The target is chorismate lyase from Piscirickettsia.

Target sequence: MSVQPIVWQHDATVIGTSCLYQPWLERPYCLTSAIKRVTRRFSVRVLSESSKPLQTLYQSDDMIYQENQVWEREVYLCGDDIPWVYASVVFSAAHPPEILTTLGSRPLGETLFFHPDGRDVARSKMEYAGIDRSCDVYLPAFDLSSQERLYARRSVFSPYWGQVLVTEIFLDTLPDYPLEERTLRV

Starting binder: MEKLLTQIGNMEKLLKEMTVNEVYEKAKDAFFEAVEEELEEELTEEQIRELGVEFKDVLYLLKDQAEKTGSIVKNISKYIKNFVKTLVERLKEQ

Backbone model:
């Protein structure tokens, strides 16, 4: 049995997600800010930061790669010390700029959305995927979940210092999307 | 708080016509002032950066809603008031 590749699509409704995850998947702008509004204590748990060979998992049509290597930072975004979201940041070369290597336990959002000349950071159209546990790549998100399928979104940011692919995978510990933000949309 | 709510109300129609960054630049001083008034403390530079991203996040939600519905979001003042109060409660707990 061959393992199917992850299929990224621009429409979150076609990946088979439940209505409980769809508001999280389609939320605009900053996921970190949304998470902070549903927890008393937000934190970032860093899993790894390393250079890796360029693989299909790291490839996006919206990103230009400088070499056959990338740098990846993997974290959990945690509410009340519980991992809620697995996040991956991929830089288009093996050696990322200092702004990424000095991030520590700080969330990426402040770094991505701060721009010294005041410009908005360009962001590609969001892509969505359902990822099966049986996929042929190791994903730390499956170490914390018993689900056979997890739901992800990704986009490419293009700040002045270089492009990053940000992938967010929602864990089954993630609380329901806040009712107040859903009623705002009504 | 009243200054912020007045500015956001005046900008509801402009959310369709302006970028989020333009709206943020017009409203940020009133937003930070409202938070400092409720907190009864000055914000640090780090807090201003973090809360600025959170305020921009709210503006993106409001703009997204305005674009999808073609109308101004119901209860915008209530949402903003609760947002500021929640931020202040979080800051006091730290």
């Amino acid at each position: 049995m061959s393992v199917q590749p992850i299929v990224w699509q621009h429409d979150a409704t076609v990946i088979g997600t439940s209505c409980l995850y769809q508001p999280w998947l389609e939320r605009p702008y900053c996921l970190t800010s949304a998470i902070k509004r549903v927890t008393r204590r937000f934190s970032v748990r860093v899993l790894s930061e390393s250079s890796k060979p360029l693989q299909t998992l790291y490839q996006s049509d919206d990103m230009i790669y400088q070499e056959n290597q990338v740098w990846e930072r993997e974290v959990y975004l945690c509410g009340d010390d519980i991992p809620w979201v697995y996040a991956s940041v991929v830089f288009s070369a093996a050696h990322p700029p200092e702004i990424l290597t000095t991030l520590g336990s700080r969330p990426l959002g402040e770094t991505l959305f701060f721009h010294p000349d005041g410009r908005d950071v360009a962001r590609s159209k969001m892509e969505y995927a359902g990822i099966d546990r049986s996929c042929d790549v190791y994903l730390p998100a499956f170490d914390l979940s018993s689900q056979e399928r997890l739901y992800a979104r990704r986009s490419v940011f293009s700040p002045y210092w270089g492009q990053v692919l940000v992938t967010e995978i929602f864990l089954d510990t993630l609380p329901d999307y806040p009712l107040e933000e859903r009623t705002l949309r009504v | 708080m009243e200054k912020l709510l007045t500015q956001i109300g005046n900008m509801e129609k402009l959310l369709k016509e302006m970028t989020v960054n333009e709206v943020y630049e017009k409203a940020k001083d009133a937003f930070f002032e409202a938070v400092e008034e409720e907190l009864e403390e000055e914000l640090t530079e780090e807090q201003i950066r973090e809360l600025g991203v959170e305020f921009k996040d709210v503006l993106y939600l409001l703009k997204d809603q305005a674009e999808k519905t073609g109308s101004i979001v119901k209860n915008i003042s209530k949402y903003i008031k609760n947002f500021v109060k929640t931020l202040v409660e979080r800051l006091k707990e730290q």

All structures and changes in binding described here are computed predictions, and none has been measured.

## Trial 1: D64->F

What does D64->F do in the binder's third helix?

Prediction: It is expected to hurt relative to the reference, the best design so far, which here is the starting binder. Like the aspartate, the ring lies against target P28, finding no new partner. Binder Q7, M11 and L14 gain contacts, but N21 loses its hydrogen bond to the target's G118 backbone and V53 leaves target C30. Those losses may outweigh the gains.

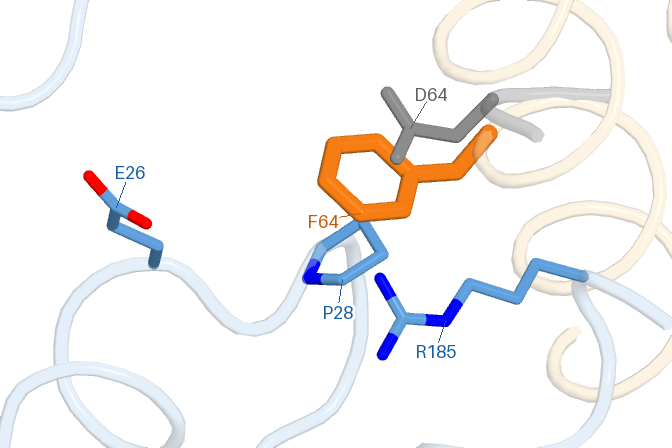
D64->F beside target E26, P28 and R185, with the old side chain gray, the new one orange and target residues blue. Only one of the repeated predictions is pictured each time, with dashes for its possible hydrogen bonds; the text goes by what most predictions agree on, which may be fewer bonds.

## Trial 2: D64->G

What if the same side chain is removed, with D64->G?

Prediction: Affinity is about unchanged, and the reference stays. Glycine gives up the contact with target P28, suggesting that the aspartate contributes little in this pose.

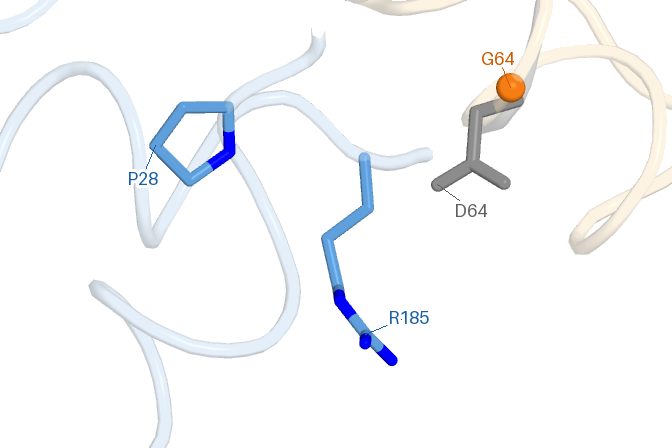
D64->G with target P28 and R185.

## Trial 3: Y60->S

How does Y60->S, a turn earlier in that helix, affect binding?

Prediction: Affinity falls sharply. Binder Y60 rests against target Y29, and with serine the complex cannot be modelled reliably. A small polar group probably cannot replace the broad surface of an aromatic ring.

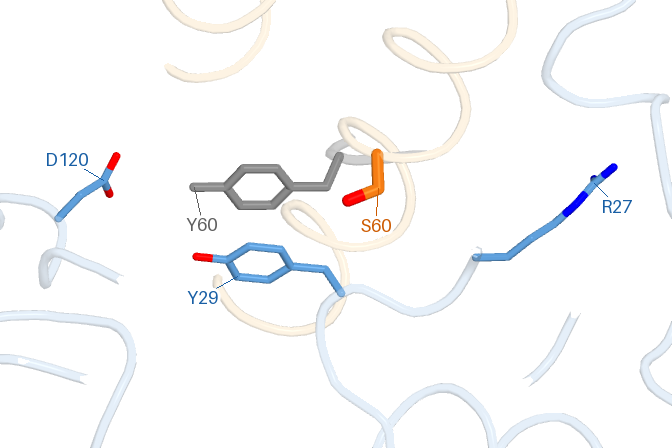
Y60->S with target R27, Y29 and D120.

## Trial 4: L61->F

What follows from enlarging the next residue, with L61->F?

Prediction: Binding is greatly impaired. The binder's leucine lies against target E181, while the variant has no dependable placement. A rigid, nonpolar ring may be a poor fit for these rather polar surroundings.

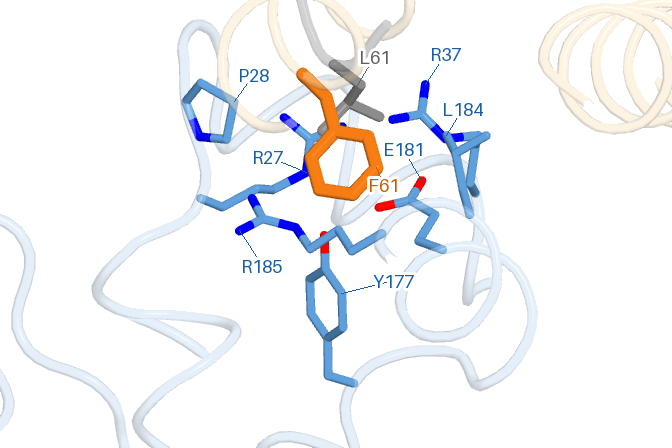
L61->F laid onto the earlier design's pose, with target R27, R37, Y177 and E181.

## Trial 5: Q65->L

How does the third helix respond to Q65->L?

Prediction: The replacement is expected to hurt badly. Binder Q65 touches L184 and R185 near the target's C-terminus. Leucine might seem a natural partner for L184, yet the pose becomes uncertain. Glutamine's reach or polar tip may matter, though these contacts do not show why.

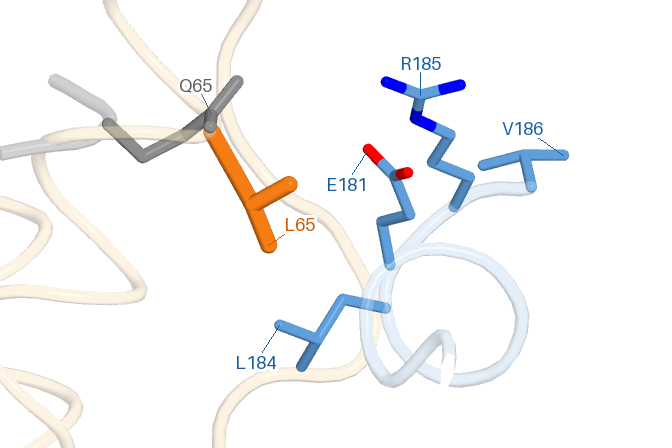
Q65->L with target E181, L184 and R185.

## Trial 6: E50->Q

What happens when E50->Q removes a charge early in the third helix?

Prediction: Affinity falls. Binder E50 forms a salt bridge with target K36, whereas glutamine hydrogen-bonds to target E110. Binder Q7 and L14 gain contacts, but the hydrogen bonds from N21 to target G118 and from Y79 to target E181 disappear. The neutral bond probably does not repay the loss of the charge pair.

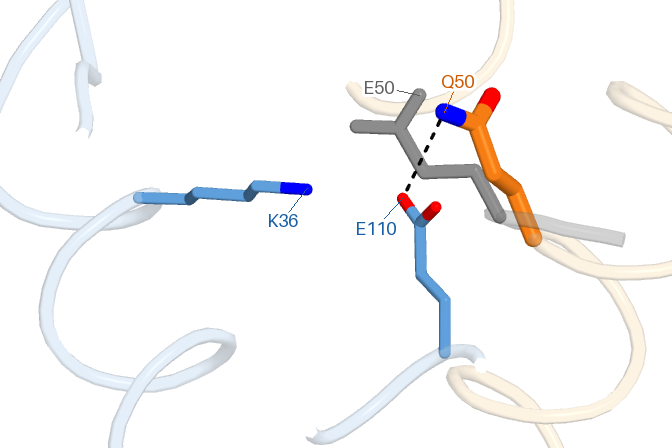
E50->Q with target K36 and E110.

## Trial 7: R90->D

What comes of reversing a charge in the binder's fourth helix, with R90->D?

Prediction: Binding is severely impaired. Binder R90 only grazes target K36, so an acid might look attractive there, but no trustworthy pose emerges. That faint contact does not explain the result.

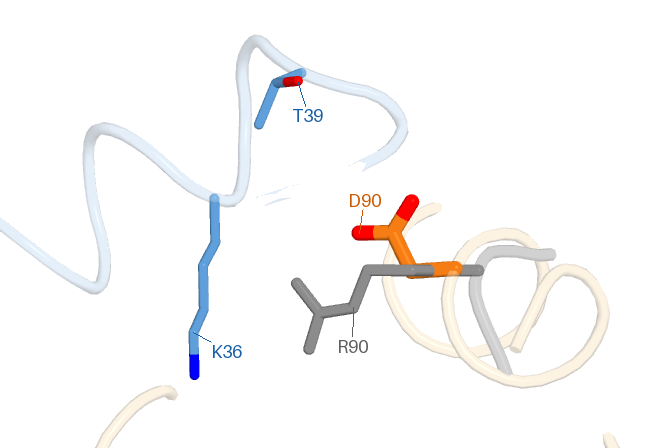
R90->D laid onto the earlier design's pose, with target K36 and T39.

## Trial 8: D57->L

What is the effect of D57->L, midway along the third helix?

Prediction: Affinity drops steeply. Binder D57 forms salt bridges with target R27 and R37, hydrogen-bonds to the C30 backbone, and nestles against Y29, C30 and S33. Leucine is similar in shape but can make none of those polar bonds, which probably explains why the binder no longer settles into a clear position.

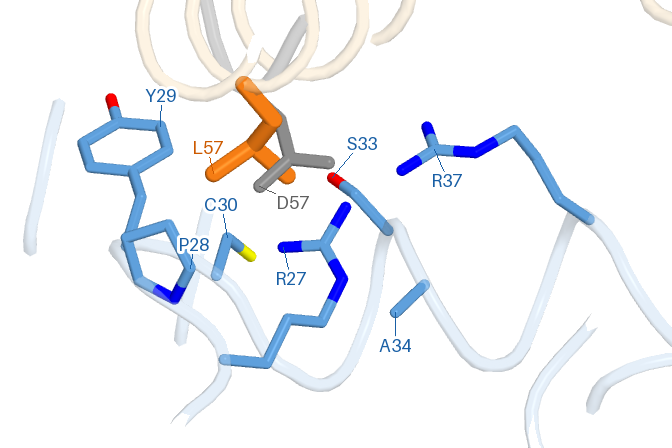
D57->L laid onto the earlier design's pose, with target R27, Y29, C30, S33 and R37.

## Trial 9: E93->L

Does E93->L, near the binder's C-terminus, make a difference?

Prediction: It is expected to hurt. The glutamate brushes target R40, and leucine finds no lasting partner. Binder M11 and L14 gain contacts, while V53 leaves target C30 and F113 and N21 loses its bond to target G118. Even a loose attraction to R40 may help position the binder.

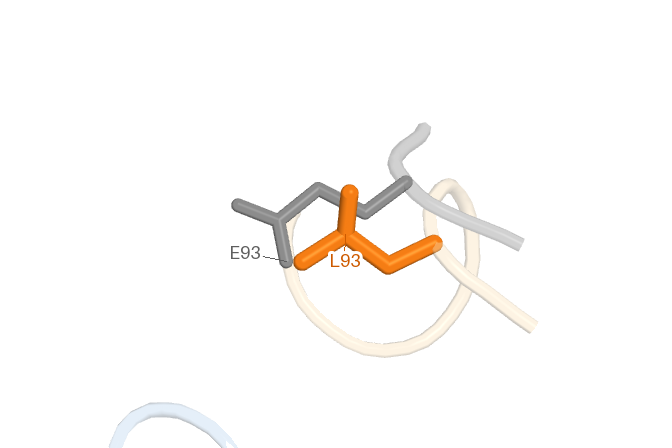
E93->L, with the old binder laid onto the new pose and no target residue close enough to draw.

## Trial 10: N21->R

How does N21->R fare in the binder's second helix?

Prediction: Binding suffers greatly. The asparagine hydrogen-bonds to the target's G118 backbone and touches D120. Arginine could in principle pair with D120, but the modelled complex is unreliable. Perhaps the side chain is too long for this spot.

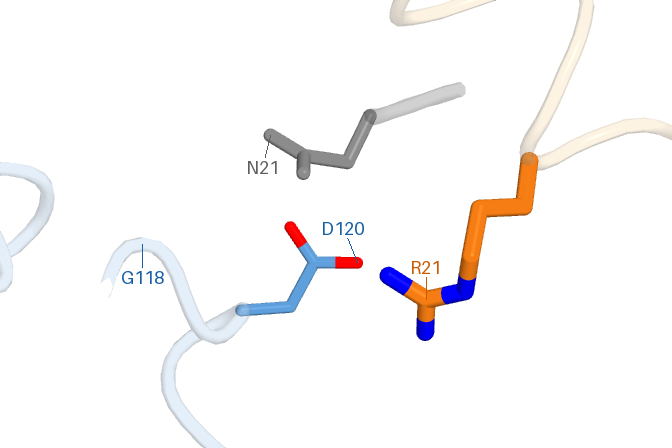
N21->R laid onto the earlier design's pose, with target G118 and D120.

## Trial 11: I76->L

What does I76->L change in the fourth helix?

Prediction: Affinity stays much the same, so the starting binder remains the reference. Neither side chain keeps contact with the target, and exchanging similar hydrophobic residues probably disturbs little.

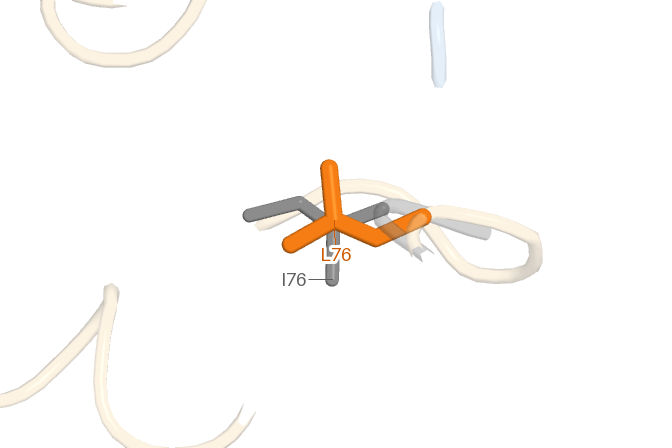
I76->L, with no target residue close enough to draw.

## Trial 12: L61->D

What happens with an acid at binder position 61, through L61->D?

Prediction: Binding improves, and this design becomes the reference. Where leucine leaned on target E181, aspartate hydrogen-bonds to target Y177, and the pose shifts. Binder V58 now meets target R37, and N21 bonds to target D120 instead of G118. There are apparent costs, as binder Y79 loses its bond to target E181 and E54 approaches the like-charged target E110. Together with the phenylalanine result, this suggests that position 61 prefers a short, polar side chain.

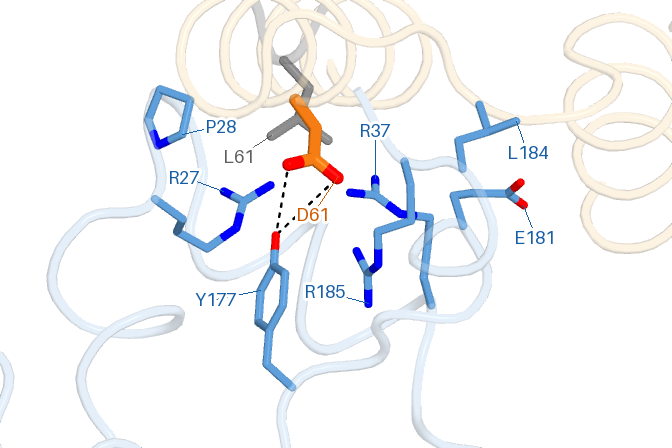
L61->D with target R27, R37, Y177 and E181.

## Trial 13: T86->Q

What does T86->Q do in the fourth helix of this reference?

Prediction: Affinity rises, and the replacement is carried forward with D61. Threonine has no steady partner, but the longer glutamine lies against target R37 and hydrogen-bonds to its backbone. Binder E54 also gains a salt bridge with target K36. The extra reach seems to bring an idle position into use.

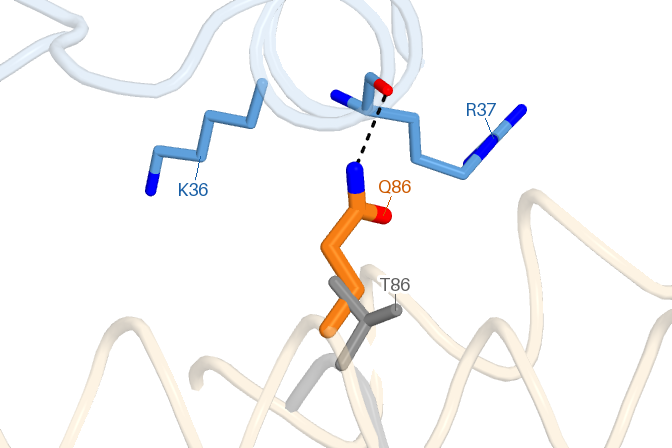
T86->Q with target K36 and R37.

## Trial 14: Y79->Q

How does Y79->Q play out in the same helix?

Prediction: It is expected to hurt a great deal, and the reference is kept. Here the tyrosine only skims target R37. Glutamine bonds to the target's E181 backbone and touches R182, which also pairs with binder D61. However, binder D57 loses its packing on target C30, D64 leaves target P28, and K68 loses a salt bridge with target E26. The new bonds seem to come at the expense of the third helix's fit.

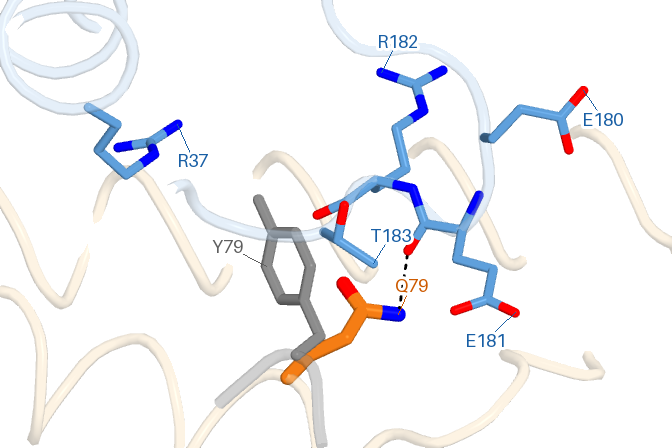
Y79->Q with target R37, E180, E181 and R182.

## Trial 15: D64->F

What does D64->F do now that the binder carries D61 and Q86?

Prediction: Binding improves, giving a new reference. The aspartate touches only target P28, while the ring now sits among P23, E26, R27, P28 and Y177. Binder Q65 gains hydrogen bonds to the target backbone at P178 and E180, and V53 reaches target Y29. This same replacement was predicted to hurt in trial 1. The shift that accompanied D61 may have brought this patch within reach, although a role for Q86 cannot be excluded.

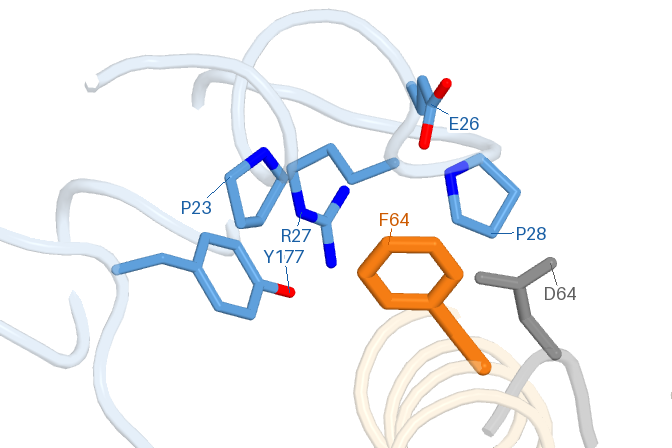
D64->F with target P23, E26, R27, P28 and Y177.

## Trial 16: D57->I

How does this reference take D57->I?

Prediction: Affinity falls heavily, and the replacement is dropped. Isoleucine touches target C30 and F113 but forfeits the salt bridges with R27 and R37 and the bond to the C30 backbone. The pose moves, with binder V20 and N21 gaining hydrogen bonds while V53 leaves target Y29 and C30. As with leucine, hydrophobic contact appears to be no substitute for the aspartate's polar network.

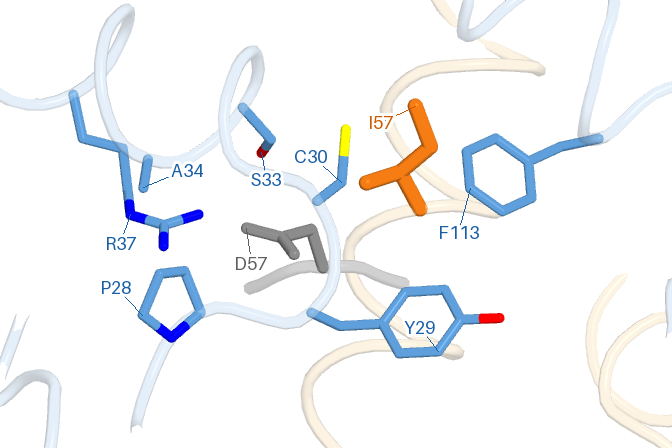
D57->I with target Y29, C30, S33, R37 and F113.

## What the predictions favor

The best design comes from trial 15 and carries L61->D/D64->F/T86->Q. It is predicted to bind far better than the starting binder, with a confidently modelled interface.

Final binder: MEKLLTQIGNMEKLLKEMTVNEVYEKAKDAFFEAVEEELEEELTEEQIRELGVEFKDVLYDLKFQAEKTGSIVKNISKYIKNFVKQLVERLKEQ

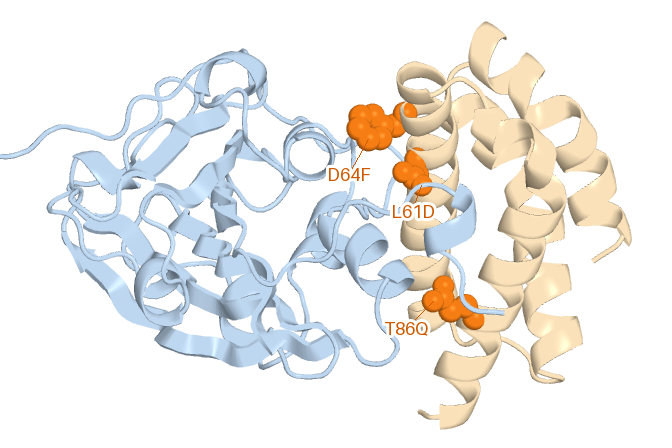
The final complex, with the target pale blue, the binder pale orange and side chains that differ from the start as orange spheres.

The predictions favor an interface carried by the binder's third helix. At its center, D57 supplies a short acid between target R27 and R37. Around it, V53 gives a small hydrophobic surface to target Y29, C30 and F113, and Y60 lays a ring against P28 and Y29. Further along, position 61 suits an aspartate that bonds to target Y177, and Q65 offers an amide to the target backbone. Phenylalanine at 64 is favored once the pose lets it fill the patch around target P23, P28 and Y177.

The edges mostly call for polar partners. Binder N21 and K56 meet target D120, E54 pairs with target K36, K68 with target E26, and E89 and E93 with target R40. Glutamine is favored at binder position 86, though its bond to target R37 is not evident in the final model.

The predictions argue against leucine or isoleucine at binder position 57, phenylalanine at 61, leucine at 65 or 93, arginine at 21, and trading the tyrosines at 60 and 79 for the smaller polar residues tried. Binder E50 and R90 end up near like charges, yet E50->Q and R90->D were both expected to hurt the starting design, so each replacement is best judged by its effect on the whole pose.